# Editing a nanobody against a NADAR domain-containing protein

A tryptophan, its broad indole ring carried on a loop, is the landmark of the site considered here. It belongs to the target, a NADAR domain-containing protein from Alphaproteobacteria, and the binder is a nanobody (VHH). However plausible they look, all structures and binding outcomes below are computed predictions, not measurements.

Target sequence: MAVSTIITEADLPLAASFEGFHPFIKGVFSQWHPTPFAIDGLSFHTAEQWMMFAKARLFADDQQADLILATPDPATQKRLGQRVQNFDQATWDASKINIVYAGNRAKFEQNEGAYRQLKSTSGLMLVEANPRDWIWGAGLAIDDPCLSQPQEWRGVNLLGRILTKVRSDLS

Starting nanobody: EVQLVESGGGLVQPGGSLTLSCAASGFTISSNNLAWYRQAPGKKRELVAPITFDGSRDYMDSVKGRFTISRDNAKNSVYLQMNSLRAEDTAVYYCAALDVQRGGVSWGQGTLVTVSS

Backbone model:
């Protein structure tokens, strides 16, 4: 059995290691895209549902965890996750990269069509085009040519870097 | 050791002004994008004003025209000038330094701004 490793930002690829980039805002790379997968015997409709469920469990909010599992709608999943009781930002920040990695690994491992799309981006770093999110995305709109110029990015692109690592680890 | 330390928060009446400061130590901010975030009780942390390493700035809609972000690389600091303060601006304000090229986000501990009549 392989020893489980907690994924942190230090484990994620960096833009400086890439000559090309694959921007996205929707489709299989989005946390909201319907792509069913299972983790620990539980079924999830989206990577967002897993993320919000894992957040609720991290803070021992079993009521919100149950509500999140009960809905396939990612907008509702996100709203329920925002209501998680006993939330602590530092605890979430320390765990969120590993949580999002685990969900996306299961998602792409268990869905051959999504996996083929991920694999077709080989050699490129994925980049989340989101002008409003400088943590998960690059802080730029999908039509911005600067998405291919990492020196011009505004955000640290955590989601794109996580997806790029999932691609590498599943190869 | 890498640190960001915010200061300048306090109690102010509506319509008043405050200047927040964030001093970086253990690294040089010159290659970092910097930002102020805020978190009101029961709300998620939200981006208020970012400034890129080359000085390009932006603001959330509700603070445009009232807040000004600036950076001083020689003093290793970032600032937020807050004018025409409103009750909805009450929050803990956090400084963040983002290293887009090498990855990493550093956060300060926050400084409380309370706007009350």
């Amino acid at each position: 059995m392989a020893v489980s490793t907690i994924i942190t930002e230090a484990d994620l690829p960096l833009a400086a290691s890439f000559e090309g980039f694959h921007p996205f805002i929707k489709g299989v790379f989005s946390q909201w895209h319907p792509t069913p997968f299972a983790i620990d015997g539980l079924s999830f409709h989206t990577a967002e549902q897993w993320m919000m469920f894992a957040k609720a469990r991290l803070f021992a909010d079993d009521q919100q965890a149950d509500l999140i599992l009960a809905t396939p709608d990612p907008a509702t999943q996100k709203r329920l996750g925002q209501r998680v009781q006993n939330f602590d930002q530092a605890t979430w920040d320390a765990s969120k990269i590993n949580i999002v990695y685990a969900g996306n690994r299961a998602k792409f491992e268990q869905n051959e069509g999504a996996y083929r799309q991920l694999k077709s981006t080989s050699g490129l770093m994925l980049v989340e085009a989101n002008p409003r999110d400088w943590i998960w995305g690059a802080g730029l709109a999908i039509d911005d040519p600067c998405l291919s110029q990492p020196q011009e990015w505004r955000g640290v692109n955590l989601l794109g870097r996580i997806l790029t690592k999932v691609r590498s680890d599943l190869s | 050791e890498v640190q960001l330390v915010e200061s300048g928060g306090g109690l102010v009446q509506p319509g008043g002004s405050l200047t927040l400061s964030c001093a970086a130590s253990g690294f040089t901010i010159s290659s970092n994008n910097l930002a102020w975030y805020r978190q009101a009780p029961g709300k998620k942390r939200e981006l208020v004003a970012p400034i890129t390493f080359d000085g390009s700035r932006d603001y959330m809609d509700s603070v445009k025209g009232r807040f000004t972000i600036s950076r001083d690389n020689a003093k290793n600091s970032v600032y937020l000038q807050m004018n025409s303060l409103r009750a909805e601006d009450t929050a803990v304000y956090y400084c963040a330094a983002l290293d887009v090229q090498r990855g990493g986000v550093s956060w300060g501990q926050g400084t409380l701004v309370t706007v009350s009549s």

Numbering runs sequentially along each chain, without an antibody scheme, and the tryptophan is target Trp134. Each mutant carries one edit to the running best and is compared with it.

## p.Asp54Gly

This edit removes the side chain of binder Asp54, in CDR2, which lies close to another acid, target Glu152. The predicted call for p.Asp54Gly: better. Gly54 makes no lasting contact with the target, so the gain probably comes from relieving repulsion between negative charges. The edit is carried forward.

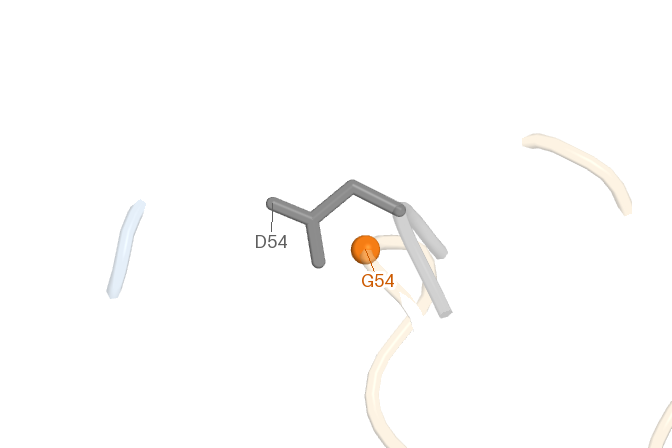
The p.Asp54Gly site, with the old residue gray and the new one orange; target residues, otherwise blue, are too distant to be drawn. Here and below, any dashes link polar atoms that lie close in one sampled model; the text counts only contacts that most of the models share.

## p.Val105Phe

Binder Val105, in CDR3, rests against target Ile135 and Val156, and here becomes a larger, aromatic residue. The binder bearing p.Val105Phe is predicted to underperform the running best. Phe105 meets the same partners, while binder Asp58 gains a salt bridge with target Arg154. The ring finds nothing new and may fit this aliphatic patch less neatly. Valine stays.

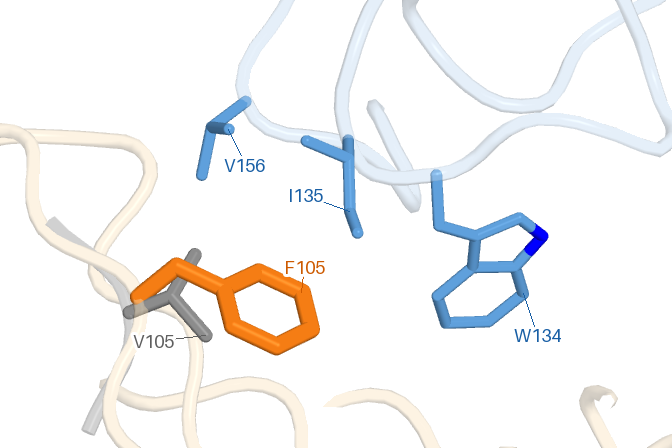
The p.Val105Phe edit beside target Trp134, Ile135 and Val156.

## p.Gly103Lys

Lysine replaces binder Gly103, a CDR3 residue that only grazes target Glu9, Leu14 and Arg161. In the p.Gly103Lys mutant, predicted recognition of the target is far poorer. The binder cannot be placed reliably, leaving no new contacts to interpret. The loop may need glycine's small size or backbone freedom, and a positive charge near Arg161 could add to the cost. Glycine is retained.

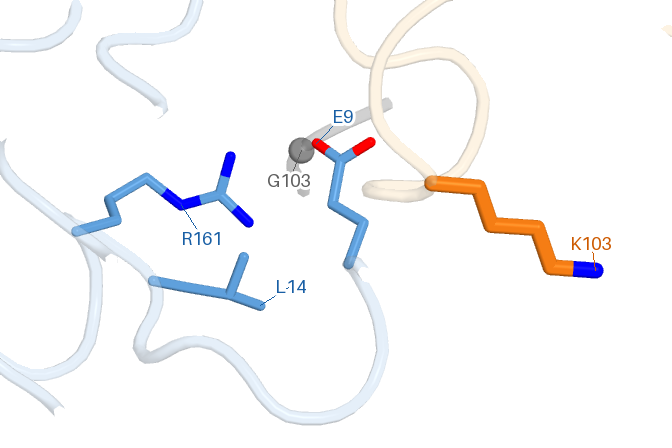
The p.Gly103Lys mutant laid onto the earlier design's pose, with target Glu9, Leu14 and Arg161.

## p.Pro50Phe

Binder Pro50, in CDR2, lies against target Trp134, and this edit trades its compact ring for a phenyl group. Once p.Pro50Phe is in the sequence, affinity is expected to be much lower. Phe50 still touches Trp134 and also reaches target Arg154. Proline often sits well against aromatic rings, and the bulkier replacement probably spoils that close fit. The edit is dropped.

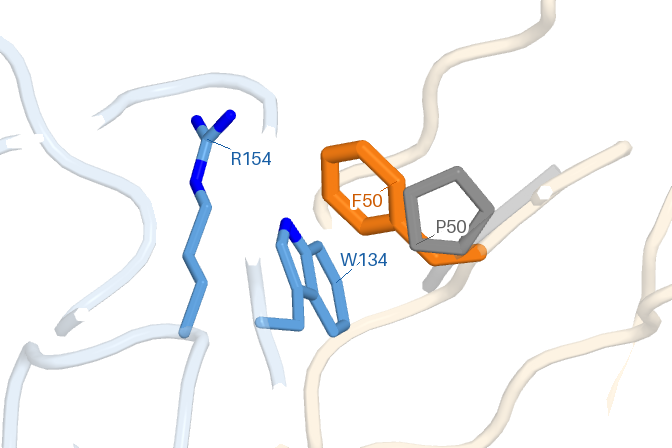
The p.Pro50Phe edit with target Trp134 and Arg154.

## p.Pro50Arg

The same binder proline, next to target Trp134, now becomes a long, positively charged arginine. The computed call for p.Pro50Arg: far worse. No dependable bound arrangement emerges. As with phenylalanine, excess bulk or the loss of proline's shape is a likely cause, perhaps compounded here by repulsion from target Arg154. Proline stays.

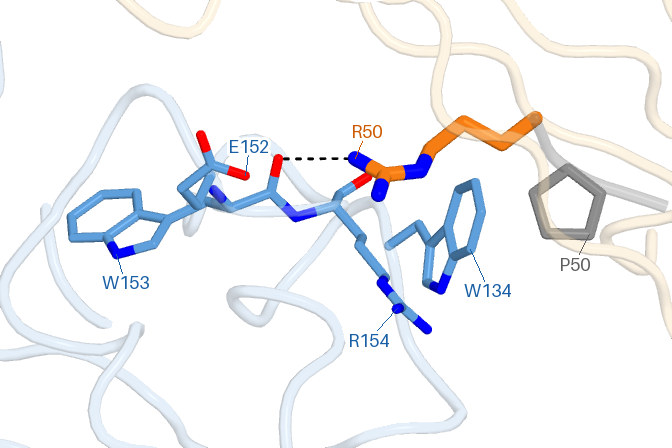
The p.Pro50Arg edit with target Trp134, Glu152, Trp153 and Arg154.

## p.Arg102Phe

Binder Arg102, in CDR3, brushes target Leu14 and is exchanged for hydrophobic phenylalanine. The binder bearing p.Arg102Phe underperforms the running best in the prediction. Phe102 makes similarly faint contact with Leu14, so the contacts do not explain the loss. Arginine is kept.

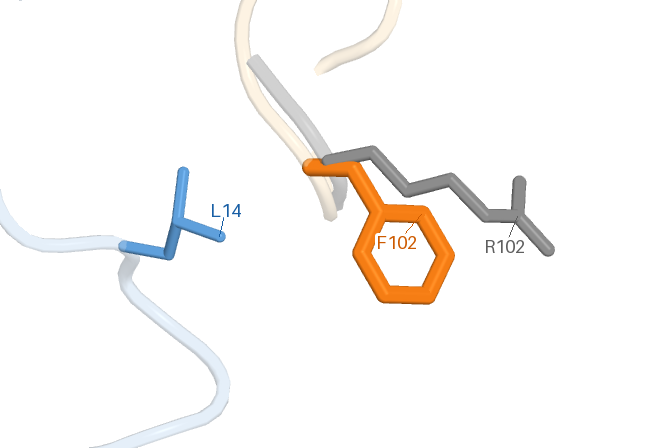
The p.Arg102Phe edit near target Leu14.

## p.Val100Leu

This edit adds one carbon to binder Val100, a CDR3 residue nestled against target Trp153. In the p.Val100Leu mutant, modelled recognition is much poorer. Leu100 keeps Trp153 and extends to target Gly155 and Val156. Touching more residues need not mean fitting better, and the longer side chain may crowd this loop. Valine remains.

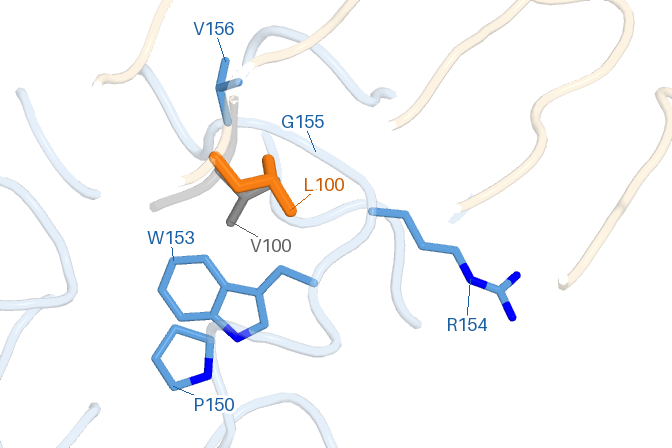
The p.Val100Leu edit with target Pro150, Trp153, Arg154, Gly155 and Val156.

## p.Gln101Arg

Arginine takes the place of binder Gln101, in CDR3, which hydrogen-bonds to the backbone of target Pro150. With p.Gln101Arg in the sequence, predicted affinity is about unchanged. Arg101 loses that bond and merely skims target Leu14. The bond therefore seems to be worth little, as is common when water can satisfy the same groups. The running best keeps glutamine.

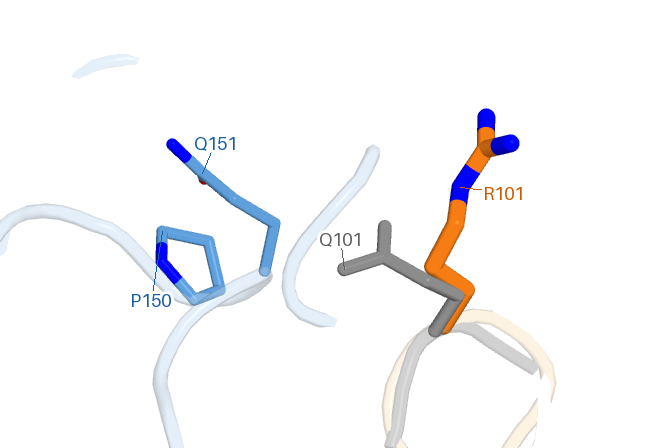
The p.Gln101Arg edit with target Pro150 and Gln151.

## p.Asn33Leu

Binder Asn33, in CDR1, hydrogen-bonds to the backbone of target Trp153 and Arg154. Its replacement, leucine, is similar in shape but nonpolar. The predicted call for p.Asn33Leu: far worse. The binder's placement becomes uncertain. A leucine side chain cannot form hydrogen bonds, which suggests that the amide's hold on the target backbone matters. The edit is set aside.

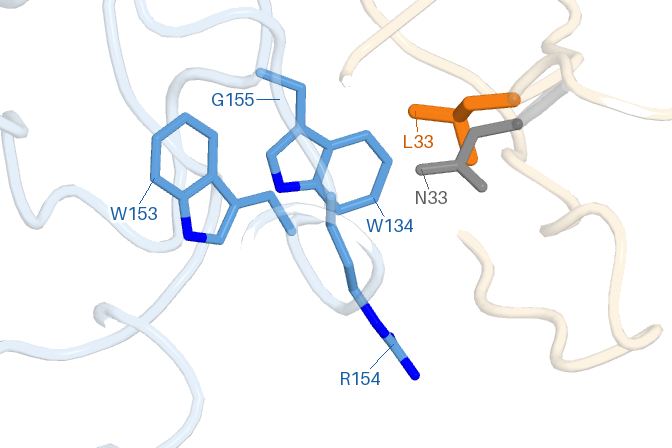
The p.Asn33Leu edit with target Trp134, Trp153, Arg154 and Gly155.

## p.Thr52Pro

Binder Thr52, in CDR2, leans on target Arg154 and is changed to proline. The binder bearing p.Thr52Pro is predicted to fall far short of the running best. It yields no trustworthy model of the complex. Proline removes a backbone NH and restricts backbone angles, so it may distort CDR2 as well as disturb this contact. Threonine stays.

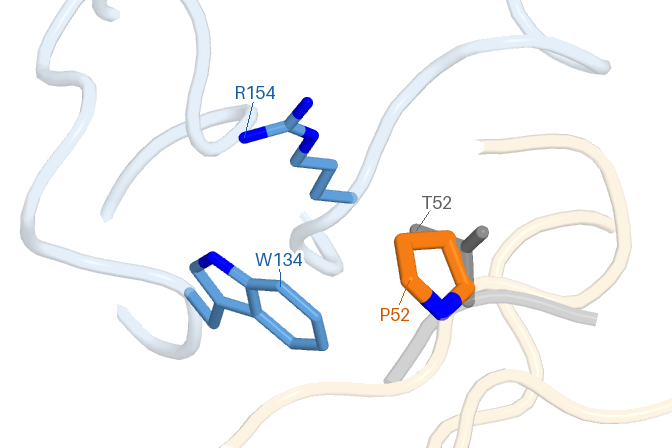
The p.Thr52Pro edit with target Trp134 and Arg154.

## p.Asn33Glu

Binder Asn33, the backbone partner of target Trp153 and Arg154, now becomes glutamate. In the p.Asn33Glu mutant, computed recognition is far poorer. Again, no binding mode can be assigned with confidence. Glutamate is polar, but it is longer and its charged side chain cannot donate a hydrogen bond. Together with leucine, it points to a need for asparagine's particular reach and bonding pattern. Asparagine is retained.

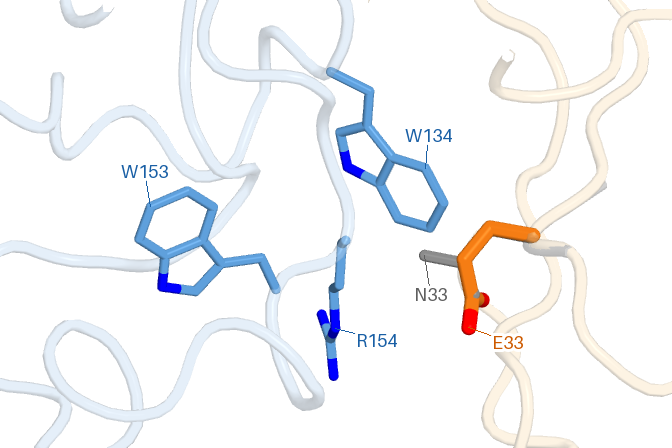
The p.Asn33Glu mutant laid onto the earlier design's pose, with target Trp134, Trp153 and Arg154.

## p.Ile51Met

Binder Ile51, in CDR2, has only marginal contact with target Trp134 and is replaced by unbranched methionine. Once p.Ile51Met is in the sequence, affinity is expected to be higher.

Met51 itself hardly touches Trp134 either, but contacts appear elsewhere. Binder Leu47 settles against target Arg132, and binder Asp58 engages that arginine through a backbone hydrogen bond and a salt bridge. The benefit is thus probably indirect, perhaps a small adjustment of the neighboring strands. The edit joins p.Asp54Gly in the running best.

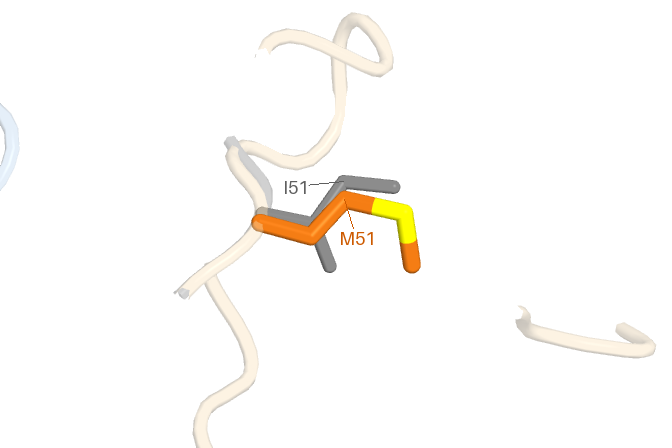
The p.Ile51Met edit, with no target residue close enough to be drawn.

## p.Gly104Ser

Binder Gly104, in CDR3, forms a backbone hydrogen bond to target Glu9 and here acquires a small polar side chain. The modelled call for p.Gly104Ser: better. Ser104 lacks that bond and only lightly touches target Glu9 and Val156, so its contacts do not account for the gain. One possibility is that serine restricts the loop to a useful shape. This edit is also carried forward.

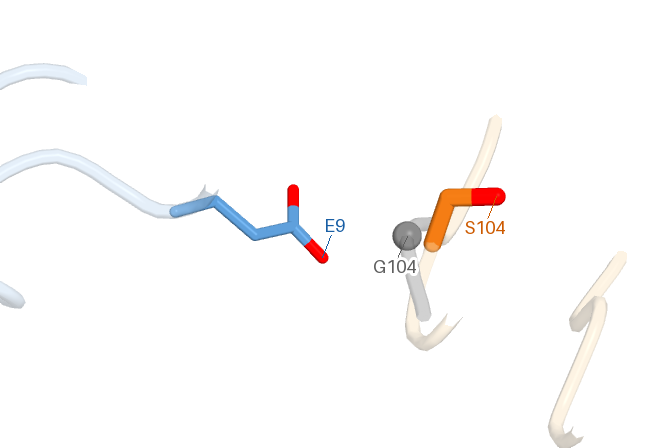
The p.Gly104Ser edit near target Glu9.

## p.Asp58Glu

Binder Asp58, in CDR2, now holds target Arg132 by a backbone hydrogen bond and a salt bridge. Glutamate keeps the charge and adds a methylene group. The binder bearing p.Asp58Glu is predicted to underperform the running best. Glu58 gives up both links and pairs with target Arg154 instead. Side-chain length appears to decide which arginine is engaged, and the two seem not to be interchangeable. Aspartate stays.

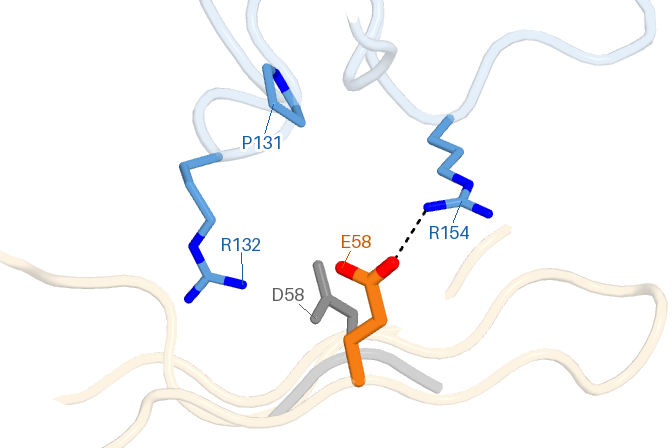
The p.Asp58Glu edit with target Pro131, Arg132 and Arg154.

## p.Asp58Tyr

Tyrosine, with its hydroxyl-bearing ring, replaces binder Asp58, the partner of target Arg132. In the p.Asp58Tyr mutant, predicted recognition is far poorer. Tyr58 lies against target Trp134 and Arg154 and hydrogen-bonds to the latter. These contacts apparently cannot repay the loss of the negative charge and the links to Arg132. The edit is not kept.

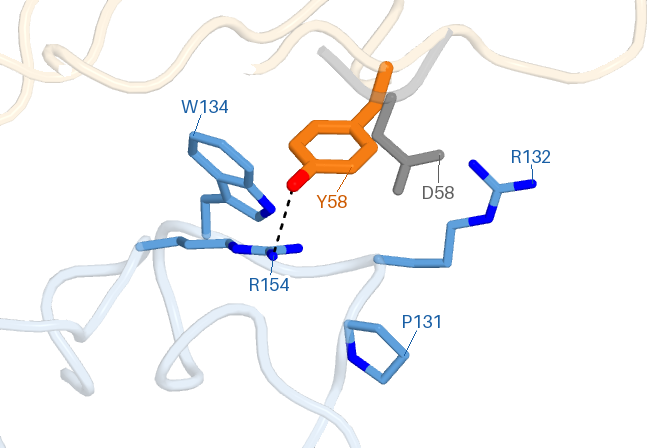
The p.Asp58Tyr edit with target Pro131, Arg132, Trp134 and Arg154.

## p.Asp58Met

Here binder Asp58, paired with target Arg132, becomes flexible, neutral methionine. Once p.Asp58Met is in the sequence, computed affinity is much lower. Met58 rests on target Trp134 and Arg154, and the Arg132 links are gone. All three replacements lose those links, but the acidic one suffers least, suggesting that both charge and reach count. Aspartate remains.

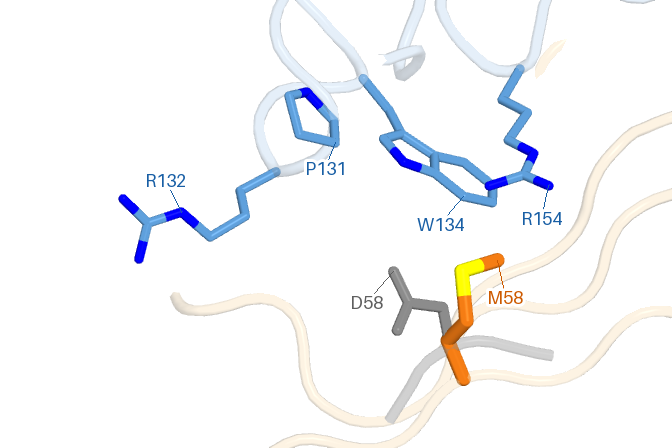
The p.Asp58Met edit with target Pro131, Arg132, Trp134 and Arg154.

## The overall best: p.Ile51Met/p.Asp54Gly/p.Gly104Ser

The top-ranked design is predicted to bind far better than the start, and its interface is modelled with confidence.

Final sequence: EVQLVESGGGLVQPGGSLTLSCAASGFTISSNNLAWYRQAPGKKRELVAPMTFGGSRDYMDSVKGRFTISRDNAKNSVYLQMNSLRAEDTAVYYCAALDVQRGSVSWGQGTLVTVSS

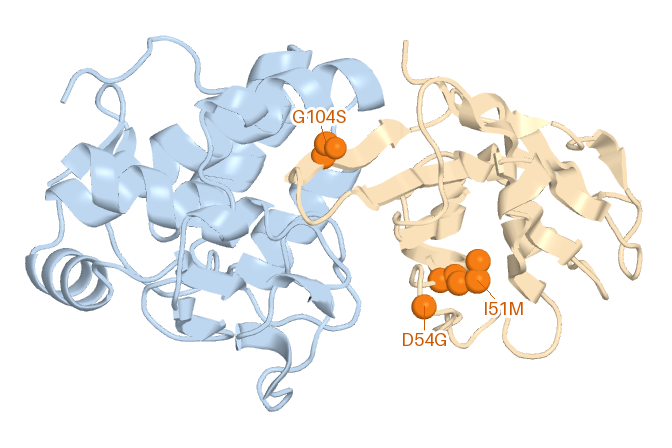
The whole final complex, with the target pale blue, the binder pale orange and the side chains that differ from the start as orange spheres.

## What this target wants from a binder

The predictions favor a closely fitted hydrophobic surface around target Trp134, Ile135, Trp153 and Val156. Binder Leu47, Pro50 and Leu98 gather around Trp134, and Val100 meets Trp153. Binder Tyr37, Val105 and Trp107 contact Ile135, with Leu98 and Val105 also reaching Val156. Compact side chains are preferred at binder positions 50, 100 and 105, where every larger replacement tried ranks lower.

Among polar contacts, the predictions favor asparagine at binder position 33 for the backbone of target Trp153 and Arg154, and aspartate at 58 for target Arg132. Binder Thr52 contacts target Arg154, and the backbone of binder Gly103 bonds to target Arg161 in the final model. Binder Arg45 adds a salt bridge to target Asp93, although no mutant tests its value.

At the margins, the preferred binder residues are Met51, Gly54, Arg102 and Ser104, while position 101 accepts glutamine or arginine. The predictions argue against an acid near target Glu152, proline at binder position 52, lysine at 103, and added bulk where a small side chain already fits.